The target is apoptosis inhibitor 5 from the rotifer Rotaria sordida, and the sequence shown may be just one domain of it. Its binding site is a largely helical surface that mixes charged side chains with nonpolar patches.

Target sequence: MVDRIYDLYNVLNDKNGTNNSSEALDAYKNLIEAIKQGPQEKKLALQFIAKFCKNFPAEMTKTIEAVIDLCEDEDITIRKLAIKEFPTLVRASNDTLQRVIGVLIQLLQANDTSEVTQVQNSIMTIYHINPKGKIKAK

The binder is an antibody Fv, which starts as: VH: EVQLEESGPELVRPGTSVKISCKASGYRFIIRSMGWVKQRPGHGFEWIGDIYLLDGDTTNNEKFRGKAILTADTSSSTAYMQLSSLTSEDSAVYFCARMRESYPGKVYWGQGTSVTVSS VL: DIVLTQAAFSNPVTLGASASISCRSSKSSLSSLILTYLYWYLQKPGQSPQLLIYQNTNRASGAPDRFSGSGSGTDFTLRISRVEAEDVGVYYCAQDENSLLTFGGGTKLEIK

Here is the predicted structure of the unmutated complex.
């Protein structure tokens, strides 16, 4: 239910929802699991994950896995939204750079031109965030 | 069409090692984790660990540390598991699988590799 | 570590009857906000496991609609509303918590 995802947002957005709170950690873990629900839940969960992921560095591996799952969604709109958020994950934790770039390079094999364009844009955005990370040009 | 193809059955002696392969079809397996599980009669399934074919990074069950080593060859889309210091308790069917699900709830399992440790 | 407990056998059922398979987790899953992490698999004789239910209540692609999952906290149930001969096999619950994947011991469905 979309209402439950807004409840998770309220827990995370409250001052009591810091990354040290067990309630905030549980709410963030539930956002990750909401990726497995319907299209509206996926879009909201992705947006809220992008906002709060920097507060939960121990969950970053699961966060990346969830965004990668959406890159395989049947809905191209959801796939492109997920691809667009990879730069946000790199901003939140530079340790994600190598895996994120590797994933994006593989996604250049997608069949849809608009999807590939979004992959290219996300690669270029990451390059501008972290030029010392050296990204092989297409 | 075959998605995950494991290597064939192994009959091995105690104290030796064996290496099992799992070849995946398509780039979509490379960007995801690949899991390994052990199945013995009467013991159900035991998760051994996961590996990303893309970069070789692993998440391991501590119960199998020192027993199972997970590796990958990204260019061939192949995951490997090496079992060392084999005993009769290592006799089992070993599956590679993409088990950690996303929408719409798709999983992929290899056919299983039987390992028999016999003196 | 999480332990998932299942009875080794279901009560025998006649074809067309309902069956229920229970799974008890040693650790409570997430609270009232969203149910998470519990899976149900069927392994038919000689086959690889087949996913039936993910995220406690969602049917996997291709799973018949007579399968349903329910429960919360530590107690979970797979229900089969009209048992067919093809449903014979061993049913496993599985839980992914903190990147640790745990399986129950399996429950064999028996048809009378």

H: marks heavy-chain residues and L: light-chain residues, while target residues have no prefix. Numbering is sequential along each chain. All structures and binding effects described here are predicted rather than measured. Each design is made from, and compared with, the best one so far, called the parent.

## Design 1

What happens with H:Arg98 to His and L:Ser99 to Glu? In the parent, H:Arg98 in CDR-H3 forms a salt bridge with Glu72, and L:Ser99 in CDR-L3 grazes Lys62.

Predicted affinity falls sharply, and no reliable pose emerges. Histidine is shorter than arginine and mostly neutral, so losing the bridge is a plausible cause, though either substitution could be responsible.

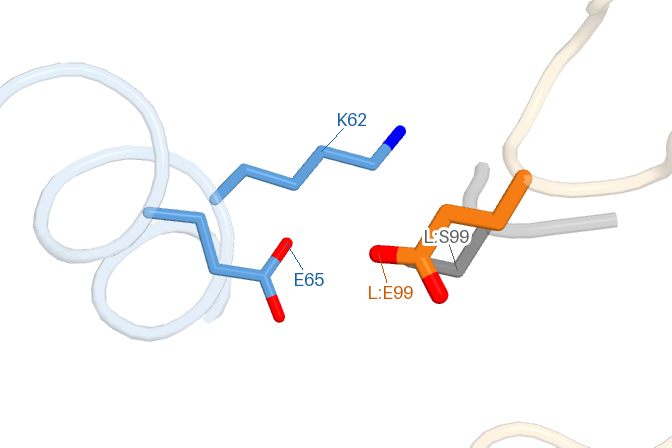
L:Ser99 to Glu is shown with Lys62 and Glu65, with the old side chain gray, the new one orange and target residues blue. In every panel, a dashed line is a polar contact in that particular model; the discussion ignores those that don't recur across predictions.

## Design 2

How does the binder respond to H:Tyr27 to Ile, H:Arg98 to Ile and L:Ser99 to Arg? H:Tyr27 in CDR-H1 has no steady contact, H:Arg98 pairs with Glu72, and L:Ser99 brushes Lys62.

The predicted effect is strongly negative, again without a dependable pose. Opposite charges at L:99 have now accompanied the same result, which casts suspicion on the shared loss of H:Arg98, although both might simply fit poorly.

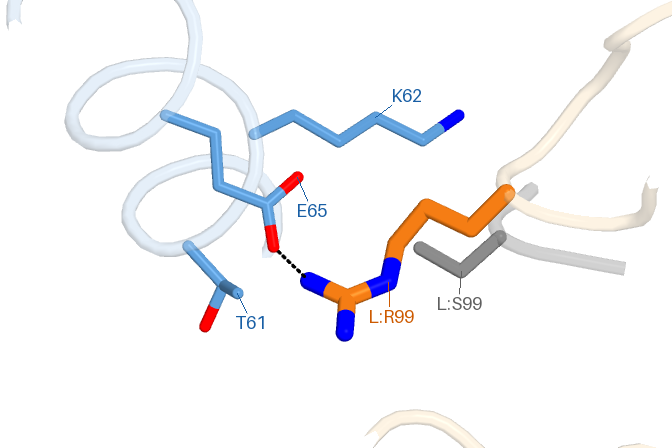
L:Ser99 to Arg is shown with Thr61, Lys62 and Glu65.

## Design 3

What follows from H:Arg32 to Tyr, H:Tyr52 to His and H:Tyr103 to Ser? H:Arg32 packs against Ile68 and bridges Asp69 and Glu72. H:Tyr52 in CDR-H2 hydrogen-bonds to Glu65 and rests against it and Arg99, while H:Tyr103 lies against Lys42.

Predicted affinity is lower. The pose shifts, and H:His52 hydrogen-bonds to Glu65 and Arg99, but H:Tyr32 only skims Glu72 and H:Ser103 has no lasting contact. Removing a positive charge from an acidic patch probably contributes.

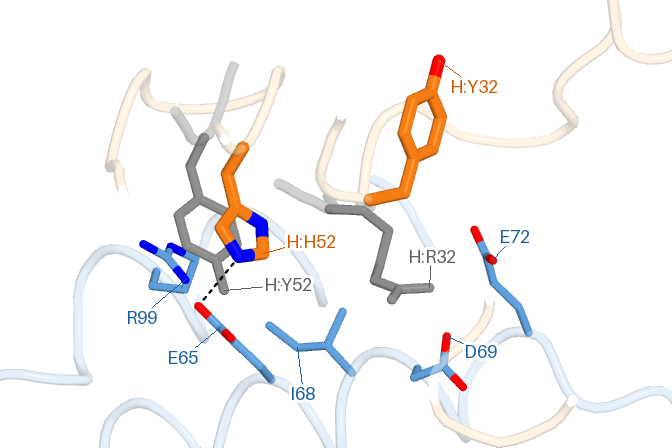
H:Tyr52 to His and H:Arg32 to Tyr are shown with Glu65, Ile68, Asp69, Glu72 and Arg99.

## Design 4

What do H:Glu101 to Asn and L:Ser32 to Arg do? H:Glu101 lightly touches Lys36 and Asp69, and L:Ser32 in CDR-L1 has no steady partner.

Predicted affinity rises, and this design becomes the parent. In a shifted pose, the backbones of H:Asn101 and L:Arg32 hydrogen-bond to Asp69 and Arg4, respectively. H:Tyr27 now meets Leu107, L:Leu35 meets Arg4, and the L:Leu33 backbone bonds to Asn30. Removing a negative charge near Asp69 may let CDR-H3 settle closer, but the two substitutions are not tested separately.

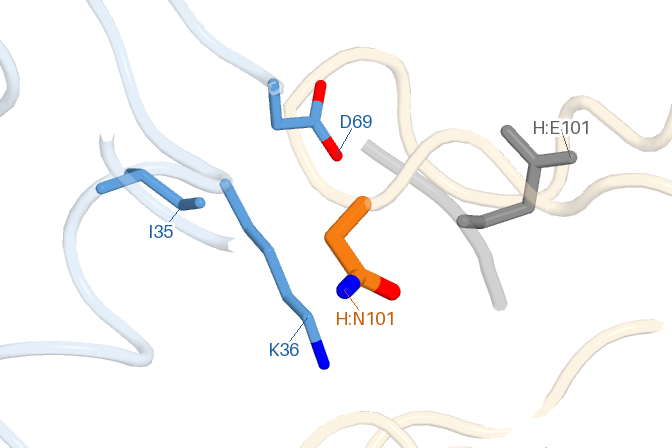
H:Glu101 to Asn is shown with Ile35, Lys36 and Asp69.

## Design 5

Where do H:Leu54 to Thr, H:Arg98 to Val and H:Arg100 to Asn lead? H:Leu54 covers Gly102 and Val103, H:Arg98 bridges Glu72, and H:Arg100 lies against Glu72 and hydrogen-bonds to its backbone.

Predicted affinity is much lower. H:Asn100 bonds to Glu72, but H:Val98 has no steady contact and H:Thr54 just reaches Gln106. The likely costs are two fewer positive charges near Glu72 and less nonpolar cover over Val103.

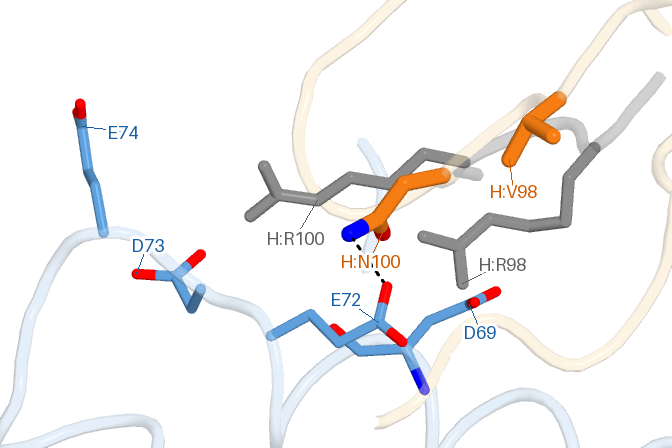
H:Arg100 to Asn and H:Arg98 to Val are shown with Asp69, Glu72, Asp73 and Glu74.

## Design 6

What comes of H:Tyr27 to Phe, H:Asp55 to Leu and H:Ser102 to Asn? H:Tyr27 rests on Gln106, Leu107 and Gln109, and H:Asp55 pairs with Arg99. H:Ser102 touches Ile35 and bonds to Asp69 through both backbone and side chain.

There is a large fall in predicted affinity. H:Phe27 loses its hold, and H:Leu55 lies against Gln98 and Arg99 with no charge to offer. H:Asn102 bonds to Lys42, Asp73 and the Asp69 backbone, yet these bonds apparently cannot offset the losses.

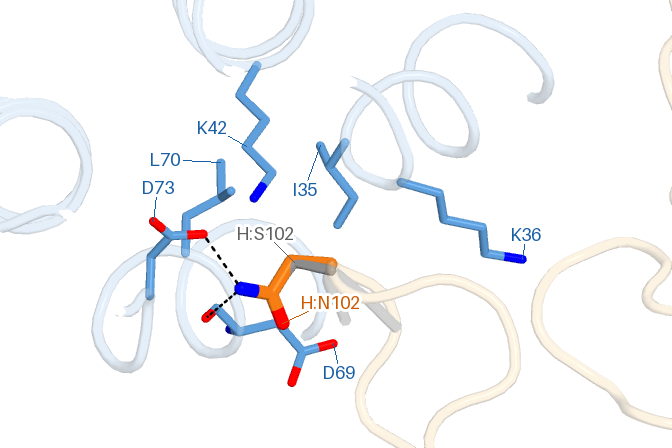
H:Ser102 to Asn is shown with Ile35, Lys36, Lys42, Asp69, Leu70 and Asp73.

## Design 7

How do H:Leu54 to Trp, H:Arg100 to Lys and L:Leu35 to Ser fare? H:Leu54 sits on Gly102 and Val103, and H:Arg100 contacts Glu72. L:Leu35 packs against Arg4, with a backbone bond to Asn30.

Predicted affinity falls steeply. The pose moves, and H:Lys100 gains a salt bridge to Glu72 while H:Arg32 loses its own. H:Trp54 keeps only Gly102, and L:Ser35 has no stable contact. Tryptophan may be too bulky for its spot, and serine too small and polar for the other.

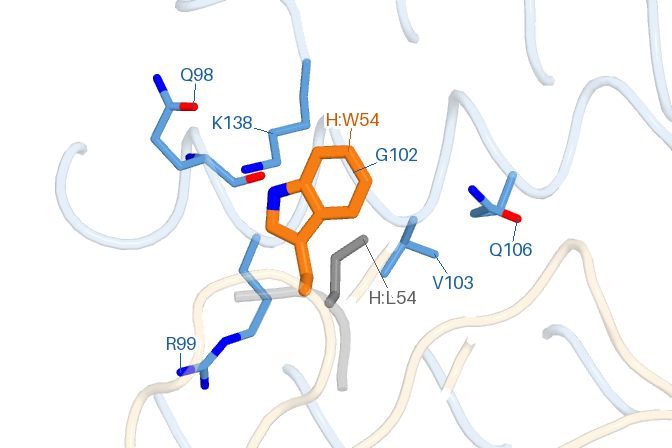
H:Leu54 to Trp is shown with Gln98, Arg99, Gly102, Val103, Gln106 and Lys138.

## Design 8

What is the effect of H:Ile31 to Leu, L:Ile34 to Trp and L:Asp96 to Ser? H:Ile31 nestles against Ile68, Val103 and Gln106, and L:Ile34 grazes Arg4 and Asn30. L:Asp96 bridges Lys36 but lies near the like-charged Glu33.

The predicted effect is negative and large, and the pose is uncertain. Altered branching, added bulk or the lost charge could each matter, and there are no trustworthy contacts to decide among them.

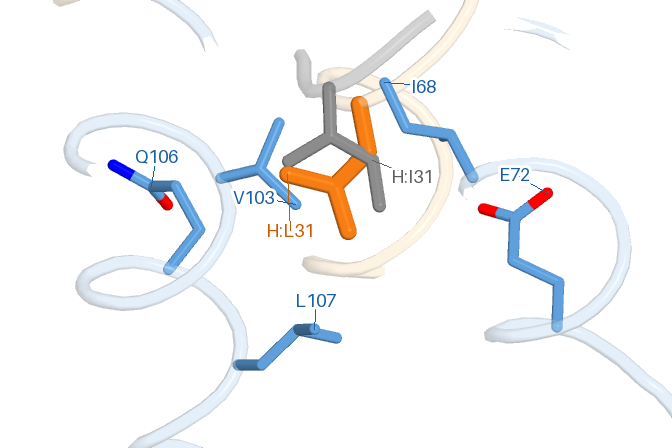
H:Ile31 to Leu is shown with Ile68, Glu72, Val103, Gln106 and Leu107.

## Design 9

What results from H:Tyr27 to Met, H:Asp57 to Ile and L:Leu33 to Asp? H:Tyr27 lies on Gln106, Leu107 and Gln109, H:Asp57 pairs with Arg99, and the L:Leu33 backbone bonds to Asn30.

Predicted affinity is far lower, with no convincing pose. As in design 6, an aspartate partner of Arg99 is gone, which may matter, but both designs also replace H:Tyr27.

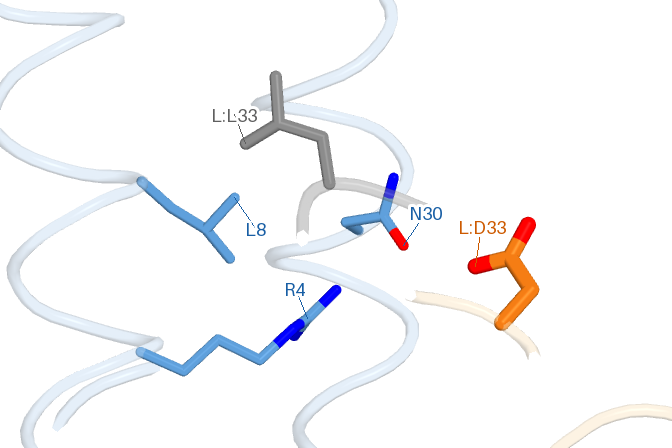
L:Leu33 to Asp, laid onto the parent's pose, is shown with Arg4, Leu8 and Asn30.

## Design 10

What happens with H:Tyr27 to Gln, H:Ser102 to Ala and L:Arg32 to Tyr? H:Tyr27 contacts Gln106, Leu107 and Gln109, H:Ser102 touches Ile35 and bonds to Asp69, and the L:Arg32 backbone bonds to Arg4.

Predicted affinity falls. H:Gln27 and L:Tyr32 have no steady partners, and H:Ala102 merely brushes Lys36. H:Ile31 also leaves Ile68 and Val103. Alanine has no hydroxyl to offer Asp69, which may be one of several small costs.

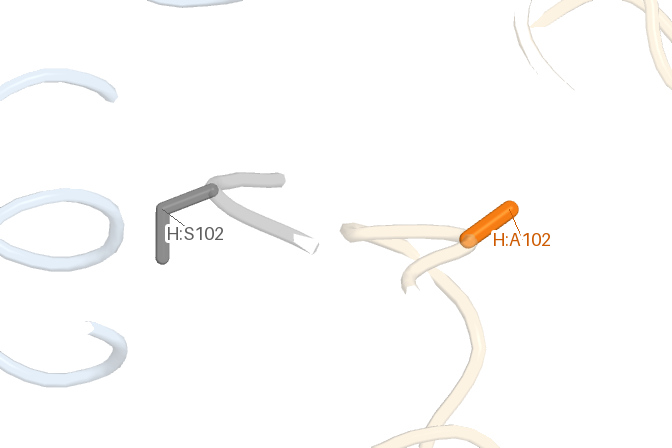
H:Ser102 to Ala is shown with the parent laid onto the new pose, and no target residue is near enough to draw.

## Design 11

How does the interface take H:Arg100 to Phe and H:Ser102 to Thr? H:Arg100 rests on Glu72 and bonds to its backbone, while H:Ser102 touches Ile35 and bonds to Asp69.

The predicted effect is negative. H:Phe100 still lies against Glu72 but cannot donate a side-chain hydrogen bond. H:Thr102 packs against Asp69 and Leu70, and its backbone bonds to Lys42. Trading hydrogen bonds for packing may suit this acidic surface poorly.

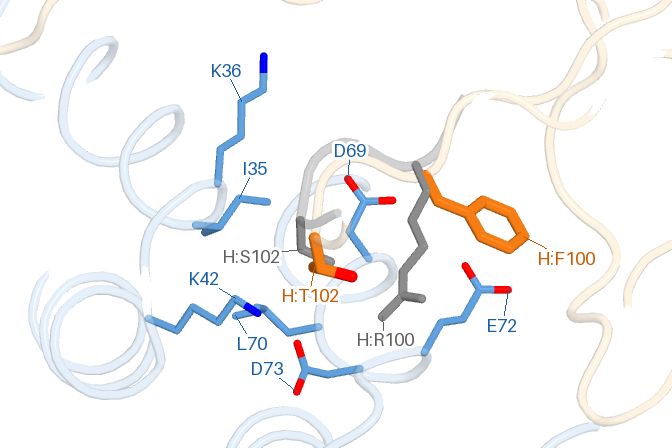
H:Ser102 to Thr and H:Arg100 to Phe are shown with Ile35, Lys36, Lys42, Asp69, Leu70, Glu72 and Asp73.

## Design 12

What do H:Arg28 to Lys, H:Arg32 to Asn and L:Arg32 to Glu bring? H:Arg28 touches Glu72, and the L:Arg32 backbone bonds to Arg4. H:Arg32 bridges Glu65, Asp69 and Glu72 and packs against Ile68.

Predicted affinity ends up much lower. In a shifted pose, L:Glu32 keeps the backbone bond, H:Lys28 grazes Asn111, and H:Asn32 only skims Ile68, Asp69 and Glu72. Together with design 3, this suggests that the acidic patch favors a long, positive side chain at H:32.

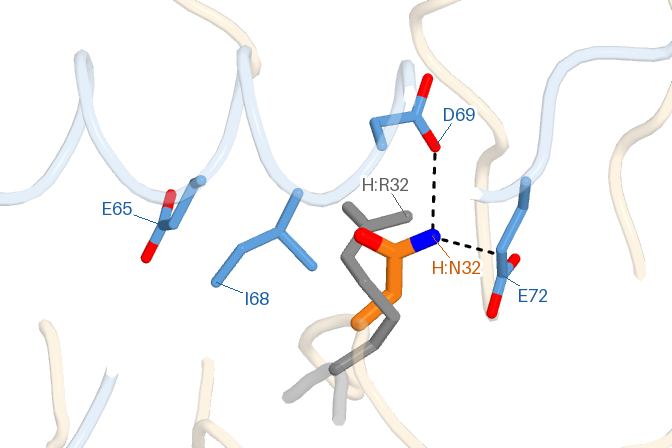
H:Arg32 to Asn is shown with Glu65, Ile68, Asp69 and Glu72.

## Design 13

What follows from H:Tyr52 to Phe, L:Leu35 to Phe and L:Tyr37 to Pro? H:Tyr52 rests on Arg99, L:Leu35 contacts Arg4 and Asn30, and L:Tyr37 brushes Lys36 and Gln37.

Predicted affinity is higher, making this the new parent. The pose shifts, and H:Phe52 reaches Ile68 and Val103 as well as Arg99. L:Phe35 keeps the backbone bond to Asn30 and packs against Ile5, Leu8, Asn30, Ala34 and Gln37, while L:Pro37 just skims Glu33. The rings probably bury more nonpolar surface. H:Tyr27 leaves Gln106, Leu107 and Gln109, so those contacts appear dispensable.

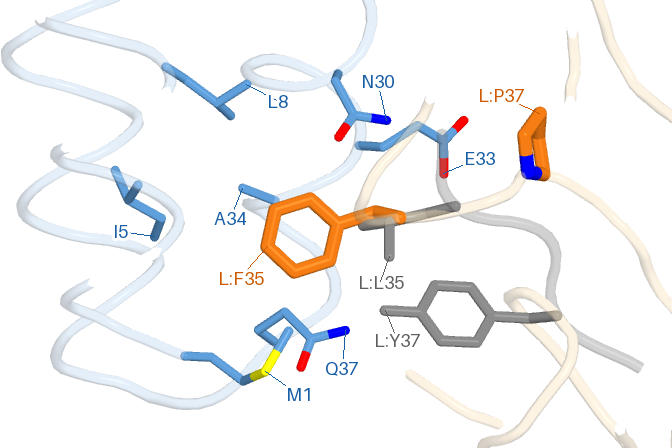
L:Leu35 to Phe and L:Tyr37 to Pro are shown with Met1, Ile5, Leu8, Asn30, Glu33, Ala34 and Gln37.

## Design 14

What comes of H:Phe52 to Tyr and L:Phe35 to Val? H:Phe52 contacts Ile68, Arg99 and Val103, and L:Phe35 spans Ile5, Leu8, Asn30, Ala34 and Gln37.

This time predicted affinity falls. H:Tyr52 bonds to Glu65 and stays on Arg99 but gives up Ile68 and Val103. L:Val35 retains the backbone bond to Asn30 yet packs only against Glu33. Since L:Pro37 remains, at least one phenylalanine seems to matter, probably through nonpolar packing.

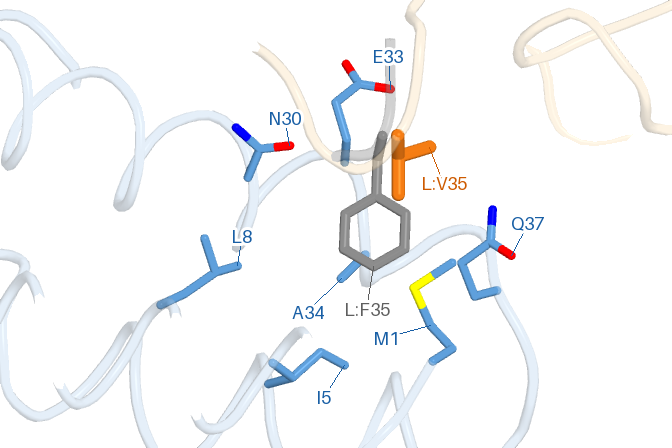
L:Phe35 to Val is shown with Met1, Ile5, Leu8, Asn30, Glu33, Ala34 and Gln37.

## Design 15

How do H:Arg100 to Gln, L:Leu33 to Tyr and L:Pro37 to Ile fare? In this parent H:Arg100 has no steady contact, L:Leu33 rests on Asn30, and L:Pro37 grazes Glu33.

Lower predicted affinity results. H:Gln100 also has no partner, L:Tyr33 spreads over Asp7, Leu8, Val11 and Asn30, and L:Ile37 meets Lys36. However, L:Ile34 loses Arg4 and Leu8, and L:Phe35 loses Ile5. The new contacts may come at the expense of better ones in the same loop.

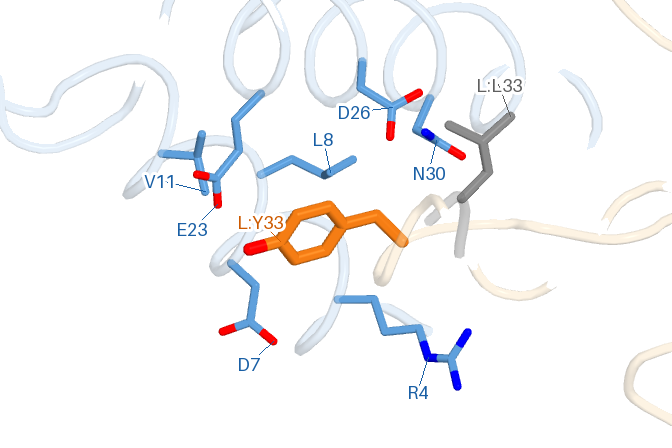
L:Leu33 to Tyr is shown with Arg4, Asp7, Leu8, Val11, Glu23, Asp26 and Asn30.

## The final design

Design 13 is the best overall, with a confidently modelled interface and predicted affinity far higher than at the start. It carries H:Tyr52 to Phe, H:Glu101 to Asn, L:Ser32 to Arg, L:Leu35 to Phe and L:Tyr37 to Pro.

Final sequence: VH: EVQLEESGPELVRPGTSVKISCKASGYRFIIRSMGWVKQRPGHGFEWIGDIFLLDGDTTNNEKFRGKAILTADTSSSTAYMQLSSLTSEDSAVYFCARMRNSYPGKVYWGQGTSVTVSS VL: DIVLTQAAFSNPVTLGASASISCRSSKSSLSRLIFTPLYWYLQKPGQSPQLLIYQNTNRASGAPDRFSGSGSGTDFTLRISRVEAEDVGVYYCAQDENSLLTFGGGTKLEIK

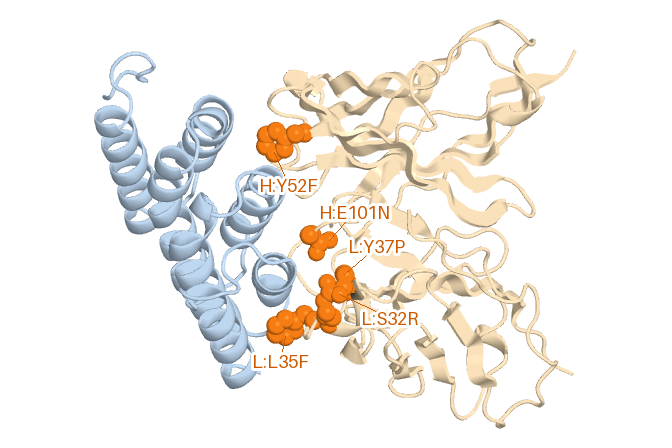
The whole final complex shows the target in pale blue, the binder in pale orange and the side chains that differ from the start as orange spheres.

## What the target wants

The predictions favor nonpolar cover on two patches. H:Ile31, H:Phe52 and H:Leu54 share the surface around Ile68, Val103 and Gln106. L:Ile34 and L:Phe35 cover the one around Ile5, Leu8 and Ala34, with backbone bonds to Asn30.

Around these patches, the predictions favor complementary charges: H:Arg32 for Asp69 and Glu72, and H:Asp55 and H:Asp57 for Arg99. In the final model L:Arg32 also pairs with Asp26 and L:Asp96 with Lys62, while L:Tyr39, L:Gln55 and L:Asn98 hydrogen-bond to Lys36, Glu33 and Lys29, respectively. H:Arg98 seems worth keeping even though it is not among the final contacts, because every design replacing it has much lower predicted affinity.

The predictions disfavor stripping away those charges, shrinking L:35, and moving H:54 to a much larger or more polar side chain. They also hint against an acid at H:101, near Asp69. Because substitutions always come in groups here, each preference at a single position remains an inference.